Q: The target is a DUF1778 domain-containing protein from Betaproteobacteria, and the binder is an antibody Fv, numbered sequentially along each chain.

Target: MTASTEISERAMAVVGESTGTFMLGKELDILMAERARLLKVAGAAAQFVALMESRALPQSVATEAELLAETVNALPEDTLRDALASITRAK

Starting binder: VH: EVQLVQSGAEVKKPGSSVKVSCKASGGLSLFNVISWVRQAPGQGLEWMGAITIFNGIANYAQKFQGRVTITADESTSTAYMELSSLRSEDTAVYYCARSKILSHVLEYWGQGTLVTVSS VL: NFMLTQPHSVSESPGKTVTISCTRSSGSITSSKVQWYQQRPGSAPTTVIYENNKRPSGVPDRFSGSIDSSSNSASLTISGLKTEDEADYYCQSYDRSTDELIFGGGTKLTVL

Predicted starting complex, target first:
């Protein structure tokens, strides 16, 4: 093994590590973007369900509204607060 | 572990008001709903109204509209029920109870607060 | 508001089965889900059945709930009766037209 061969192996190892880190960072960016879009949907759903709490719902949509409320009520509290913040700027 | 802890018993004169507190020891979620339910001695349960923590909007049973005010302070995890123009028939145990939005299931109940109205 | 009518009292021997009815006066019993609460003397109510037929954690499976559309009623059934089941039982539903919770009048269960 020459010194040139050892330098090449080290350089390939460094490149391999950087590529793996780059791909992980790219996957996180994709997941965070998808999470942001889903949070807006969840926040809109949560706000809608909250407004329906003290209103009469037509029987024809009651089942769907209750299903939506069930999914919103299953959210972890931190996720619910993030979702509401993503669509609401009012205090 | 969720516990709803209410304020102590009260003795009131006719025409006065009473305000009962209900603290959630484990905190309140934005999507919690706090109901108030009363029970006169030897009688059944009677729903008075509820408040949604998220928006602070209360709704009331028609029978109590105009006499009852339900409020909440999310920062202290405490709900309040105030009943005005007390009469002897308002003598009852007053309960708070917690549900989730649109579920209408009273999952957890406070210990109850006896309010006695007598001259 | 609609009314929920329960028998005033029921009694049965230990080990037997009792059924407590809850009949809705107007509109369909299936329009909203029915809850059942147990209240022992001097205590706050606790949930024994929710959403027609579901049991909270810790409630024995000898407690069951059902709906009968033809009689416009809900039922709480307690099998294998024990003396600790002696309590008042309330059904509860939701009146969508008024946005109110409606309780039945309550049933005193005596275990003899």
């Amino acid at each position: 093994m020459t010194a040139s061969t050892e330098i090449s192996e080290r350089a390939m190892a460094v490149v391999g590590e950087s590529t793996g880190t780059f791909m992980l960072g790219k996957e996180l960016d994709i997941l965070m973007a998808e999470r942001a879009r889903l949070l807006k949907v969840a926040g809109a759903a949560a706000q809608f369900v909250a407004l329906m709490e003290s209103r009469a719902l037509p029987q024809s949509v009651a089942t769907e509204a209750e299903l939506l409320a069930e999914t919103v009520n299953a959210l972890p509290e931190d996720t619910l607060r993030d979702a509401l913040a993503s669509i609401t700027r009012a205090k | 572990e969720v516990q709803l802890v209410q304020s102590g018993a009260e003795v009131k004169k006719p025409g006065s008001s009473v305000k009962v507190s209900c603290k959630a020891s484990g905190g309140l979620s934005l999507f919690n709903v706090i109901s108030w339910v009363r029970q006169a001695p030897g009688q059944g349960l009677e729903w008075m109204g509820a408040i949604t923590i998220f928006n602070g909007i209360a709704n009331y049973a028609q029978k109590f509209q105009g006499r009852v005010t339900i409020t909440a302070d999310e920062s202290t995890s405490t709900a309040y029920m105030e009943l005005s123009s007390l009469r002897s028939e308002d003598t009852a145990v007053y309960y708070c109870a917690r549900s989730k939005i649109l579920s209408h299931v009273l999952e957890y109940w406070g210990q109850g607060t006896l309010v006695t109205v007598s001259s | 508001n609609f009314m929920l009518t329960q028998p005033h009292s029921v009694s049965e021997s230990p080990g037997k089965t009792v059924t407590i009815s809850c009949t809705r006066s107007s509109g369909s019993i299936t329009s909203s889900k029915v809850q059942w609460y147990q209240q022992r003397p001097g205590s706050a109510p606790t949930t024994v059945i929710y959403e027609n037929n579901k049991r909270p954690s810790g409630v024995p499976d000898r407690f069951s709930g059902s709906i009968d559309s033809s009689s416009n009623s809900a039922s709480l059934t307690i099998s294998g009766l024990k003396t600790e089941d002696e309590a008042d039982y309330y059904c509860q539903s939701y009146d969508r037209s008024t946005d109110e919770l409606i309780f039945g009048g309550g049933t005193k269960l005596t275990v003899l």

Where is the site?

A: It is a mostly helical surface with a short loop, between target A46 and L84, mixing nonpolar side chains with several glutamates. All structures and outcomes here are computed predictions, untested by experiment. Each design is made from the best so far, called the parent.

Q: Suppose VL R96A is introduced. What happens to binding?

A: It probably weakens. In CDR-L3, R96 forms a salt bridge with target E66, which alanine cannot make. That loss is a plausible cause, though the mutant cannot be placed reliably on the target.

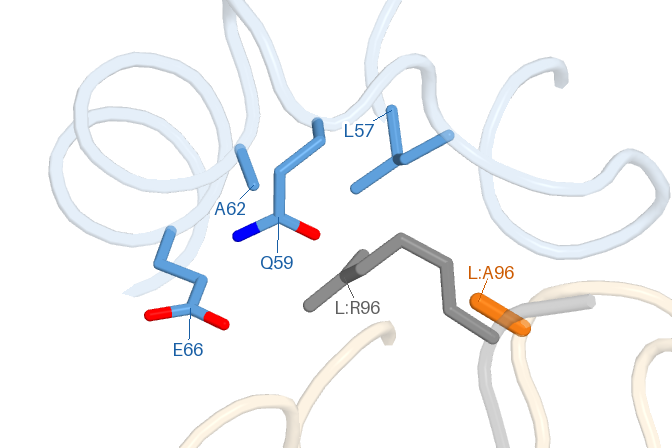
VL R96A is shown near target Q59, A62 and E66, with the old side chain gray, the new one orange and target residues blue. Only one of the repeated predictions is pictured each time, with dashes for its possible hydrogen bonds; the text follows the consensus of the predictions, so the two can differ.

Q: Does VH I101D improve on the parent?

A: No, predicted binding declines sharply. I101 in CDR-H3 rests against target V49 and A50, and its backbone hydrogen-bonds to target N73. The mutant's pose is uncertain, but a carboxylate presumably suits that nonpolar patch poorly.

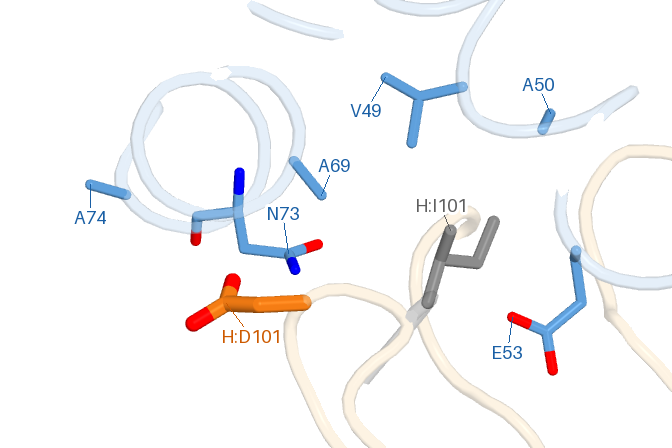
VH I101D is overlaid on the parent's pose beside target V49, A50 and N73.

Q: Does VH K100T leave binding unchanged?

A: Yes, roughly, in the prediction. Either residue at this CDR-H3 position touches target N73, so lysine's charge seems dispensable. Nearby contacts are both gained and lost, and the parent stays.

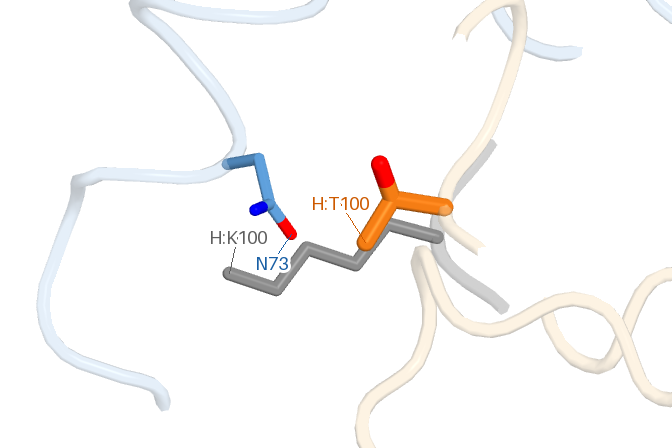
VH K100T is shown beside target N73.

Q: After VL D99T, how well does the antibody bind?

A: Probably better than before. The CDR-L3 aspartate only grazes target E53 and S54, whereas threonine settles against target S54 and R55. Among other shifts, VH V33 gains contact with target E53, and VH N59 with target S54. Removing a negative charge near E53 may allow a closer fit. This design becomes the parent.

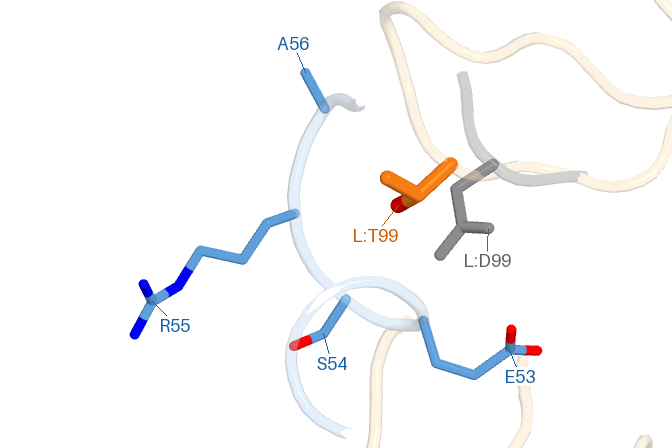
VL D99T is shown with target E53, S54 and R55.

Q: How does VL S97L compare with the parent in affinity?

A: It is predicted to match it closely. Serine and leucine alike hardly reach target A56 from CDR-L3, so the extra bulk finds no apparent use.

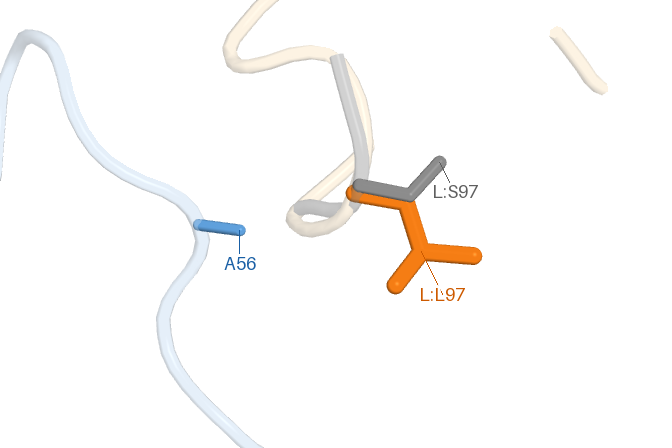
VL S97L is shown near target A56.

Q: Is VH F31W predicted to bind more strongly?

A: No, it appears comparable. In CDR-H1, phenylalanine contacts target A46, V49, V72, N73 and L80. Tryptophan keeps the last two and adds target E77. Losing three nonpolar partners at so little cost suggests that this packing is not essential.

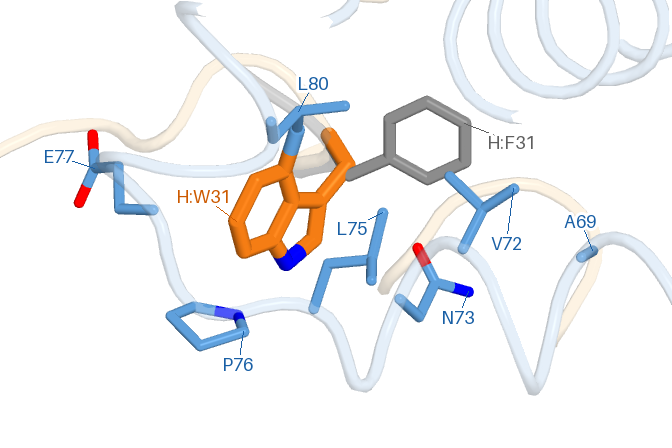
VH F31W is shown among target V72, N73, E77 and L80.

Q: Suppose VH F54L is introduced. What happens to binding?

A: It likely improves. The CDR-H2 phenylalanine lies against target A46, Q47, A50 and L84. Leucine trades Q47 for target L80, and VH T52 now reaches target A50, although VH F31 loses some packing. A smaller, branched hydrophobe may fit this patch better. The new parent carries VH F54L and VL D99T.

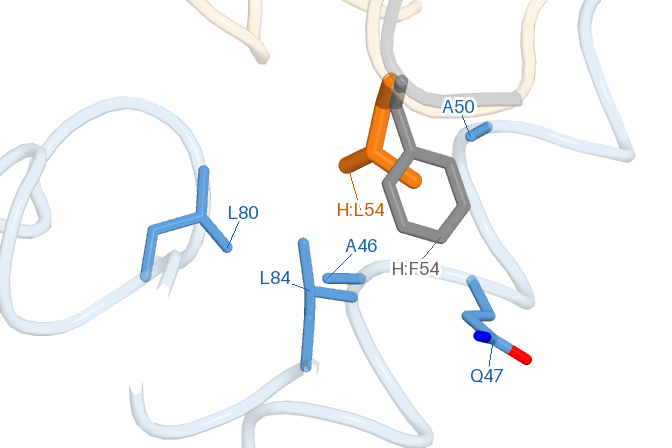
VH F54L is shown with target A46, Q47, A50, L80 and L84.

Q: Does VH S103K improve binding over that parent?

A: No, predicted binding is on a par. The CDR-H3 serine skims target E53, while lysine forms a salt bridge with target E70. VH K100 and I101 lose their contacts with target N73, however, which may offset the gain.

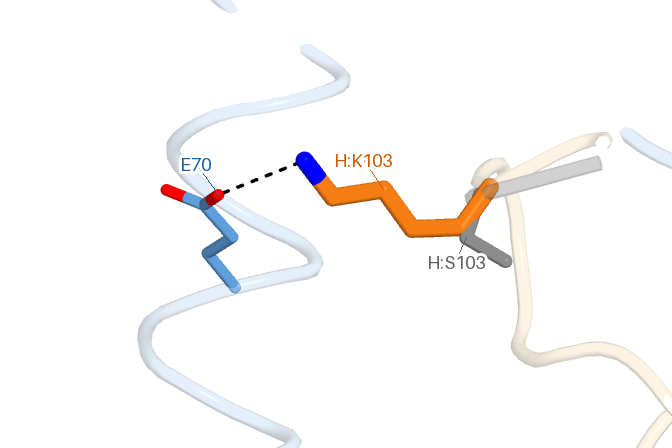
VH S103K is shown beside target E70.

Q: Does VH L54E leave binding unchanged?

A: No, modelled binding goes down. Leucine's packing against target A46, A50, L80 and L84 disappears, and glutamate finds no lasting partner. Together with the phenylalanine result, this suggests that the patch wants a nonpolar side chain.

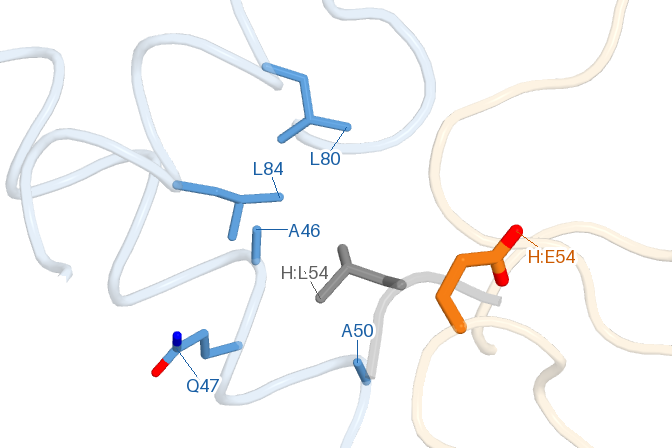
VH L54E is shown near target A46, A50, L80 and L84.

Q: After VH N55R, how well does it bind?

A: Probably far less well. The CDR-H2 asparagine scarcely meets target A50 and L51. Arginine presses against both and hydrogen-bonds to target Q47, while VL S31 loses its bond to target Q59 and VL T99 its contact with target S54. The contacts do not readily explain so large a drop.

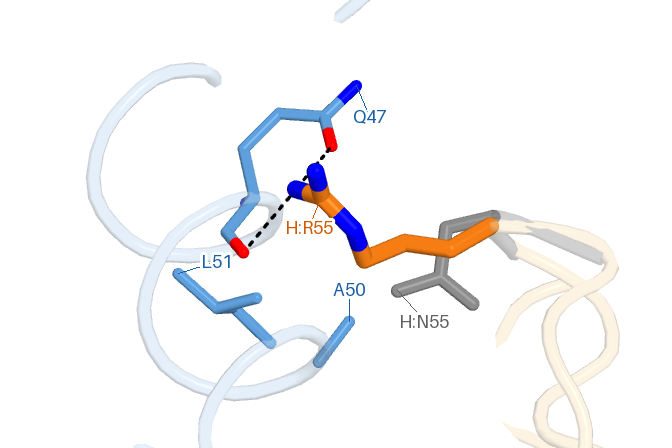
VH N55R is shown with target Q47, A50 and L51.

Q: How does VH L28F compare in affinity?

A: It is expected to be close to the parent. The CDR-H1 leucine only brushes target E77, and phenylalanine holds no steady contact, so the position seems peripheral.

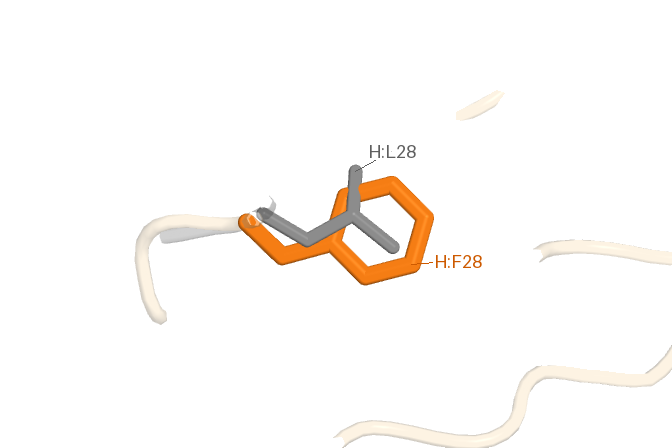
VH L28F is shown with no target residue close enough to draw.

Q: Is VH I101E predicted to bind more strongly?

A: No, it appears to bind more weakly. Glutamate keeps isoleucine's contacts with target V49 and A50 and the backbone bond to target N73. As with aspartate, the likely cost is stripping water from a charge placed against a nonpolar surface.

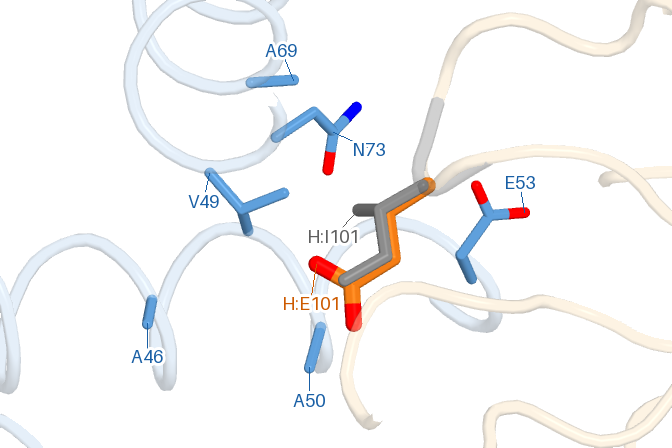
VH I101E is shown beside target V49, A50 and N73.

Q: Suppose VH H104R is introduced. What happens to binding?

A: Probably very little. This CDR-H3 position exchanges a hydrogen bond to target E53 for a salt bridge with target E66. With the shifts elsewhere, it seems an even trade, and histidine stays.

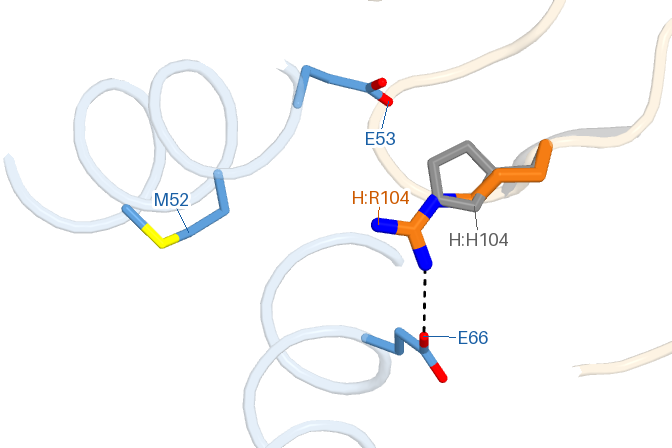
VH H104R is shown with target M52, E53 and E66.

Q: Does VH T52L improve on the parent?

A: No, predicted binding declines. The CDR-H2 threonine touches target A50, and leucine also reaches target E53. But VH L54 loses its hold on target A46 and A50, so the larger residue may crowd out a useful neighbor.

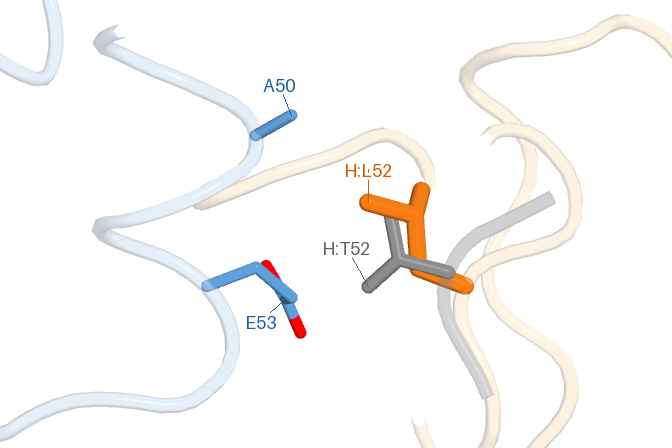
VH T52L is shown beside target A50 and E53.

Q: Does VH L102K leave binding unchanged?

A: No, computed binding falls steeply. L102 in CDR-H3 nestles among target V49, M52, E53, A65 and A69, with a backbone hydrogen bond to E53. Lysine keeps only V49 and M52, adding a bond to the M52 backbone, and the whole pose shifts. This largely hydrophobic pocket probably tolerates charge poorly.

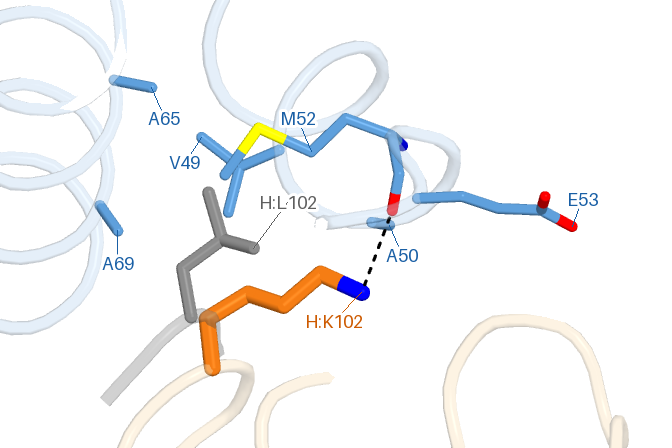
VH L102K is shown among target V49, M52, E53, A65 and A69.

Q: After VL S31D, how well does it bind?

A: Probably about as well as before. This CDR-L1 residue hydrogen-bonds to target Q59 through its backbone, which aspartate preserves. Its added packing against Q59 brings no clear benefit.

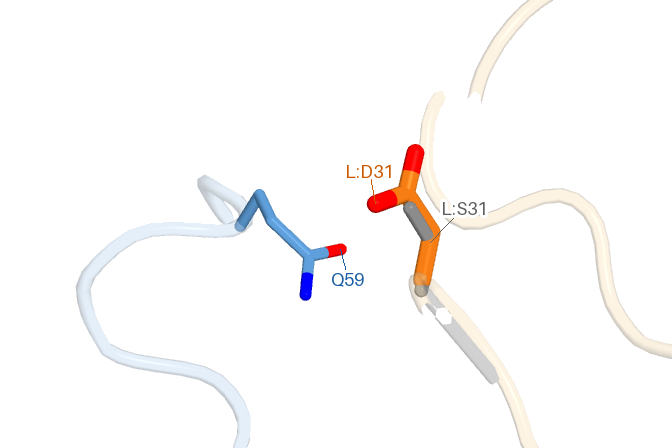
VL S31D is shown beside target Q59.

Q: How does VH F31N compare in affinity?

A: It is predicted to outperform the parent, in which the CDR-H1 ring contacts only target N73. Asparagine keeps that contact and hydrogen-bonds to the N73 backbone, while VH L30 gains packing against target E77. A small amide may serve better than an underused ring. The mutation is carried forward.

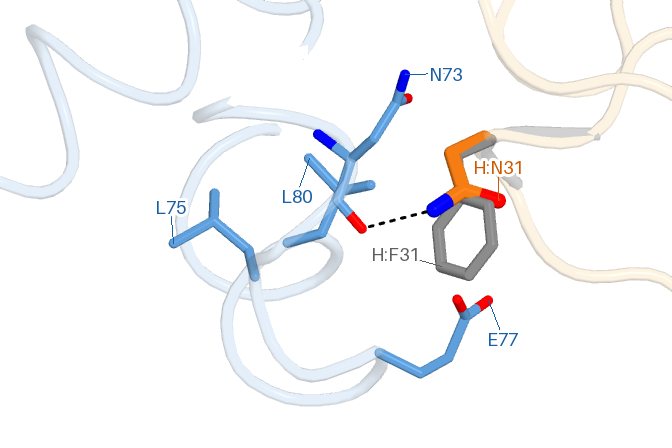
VH F31N is shown with target N73, E77 and L80.

Q: Is VL Y94M predicted to bind more strongly?

A: No, it appears comparable. The CDR-L3 tyrosine makes only glancing contact with target M52 and E53, so little seems lost when methionine holds neither. Tyrosine stays.

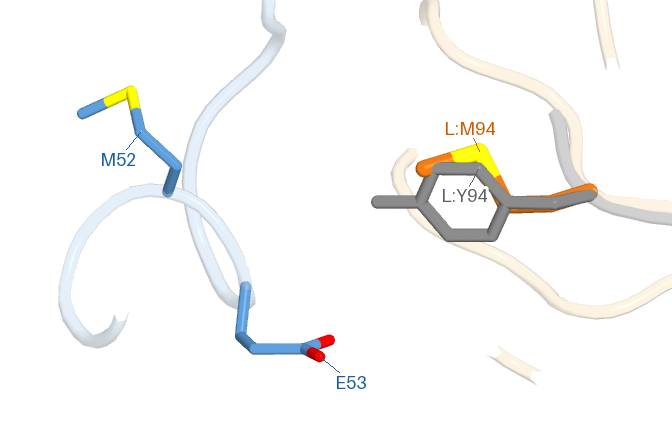
VL Y94M is shown near target M52 and E53.

Q: Which design ranks best overall?

A: The one with VH F31N/F54L and VL D99T. It is predicted to bind far better than the start, with a confidently modelled interface.

Final binder: VH: EVQLVQSGAEVKKPGSSVKVSCKASGGLSLNNVISWVRQAPGQGLEWMGAITILNGIANYAQKFQGRVTITADESTSTAYMELSSLRSEDTAVYYCARSKILSHVLEYWGQGTLVTVSS VL: NFMLTQPHSVSESPGKTVTISCTRSSGSITSSKVQWYQQRPGSAPTTVIYENNKRPSGVPDRFSGSIDSSSNSASLTISGLKTEDEADYYCQSYDRSTTELIFGGGTKLTVL

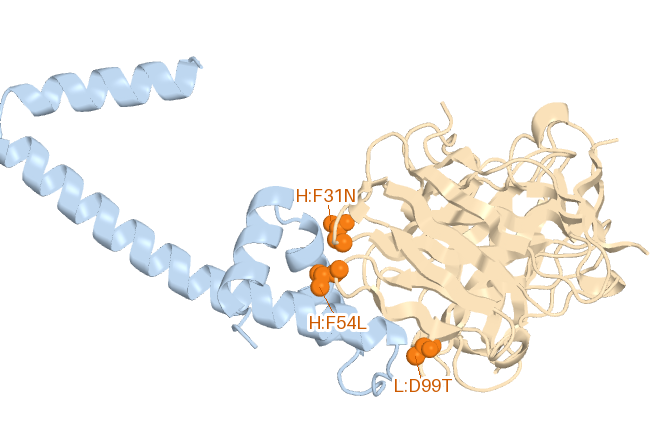
The final complex is shown with the target pale blue, the binder pale orange, and VH F31N/F54L and VL D99T as orange spheres.

Q: What does this target want from a binder?

A: The predictions favor an aliphatic core: VH I101 on target V49 and A50, VH L102 among target V49, M52, A65 and A69, and VH L54 on target A46, A50 and L84. Around it they favor small, neutral polar residues, with VH N31 at target N73 and VL T99 at target S54 and R55. They also favor keeping VL R96 paired with target E66.

They disfavor acids at VH 54 and 101, lysine at VH 102, and the bulkier leucine at VH 52 or arginine at VH 55. Peripheral swaps and new salt bridges from VH 103 or 104 bring no clear predicted gain, so matching each patch's chemistry appears to matter more than adding contacts.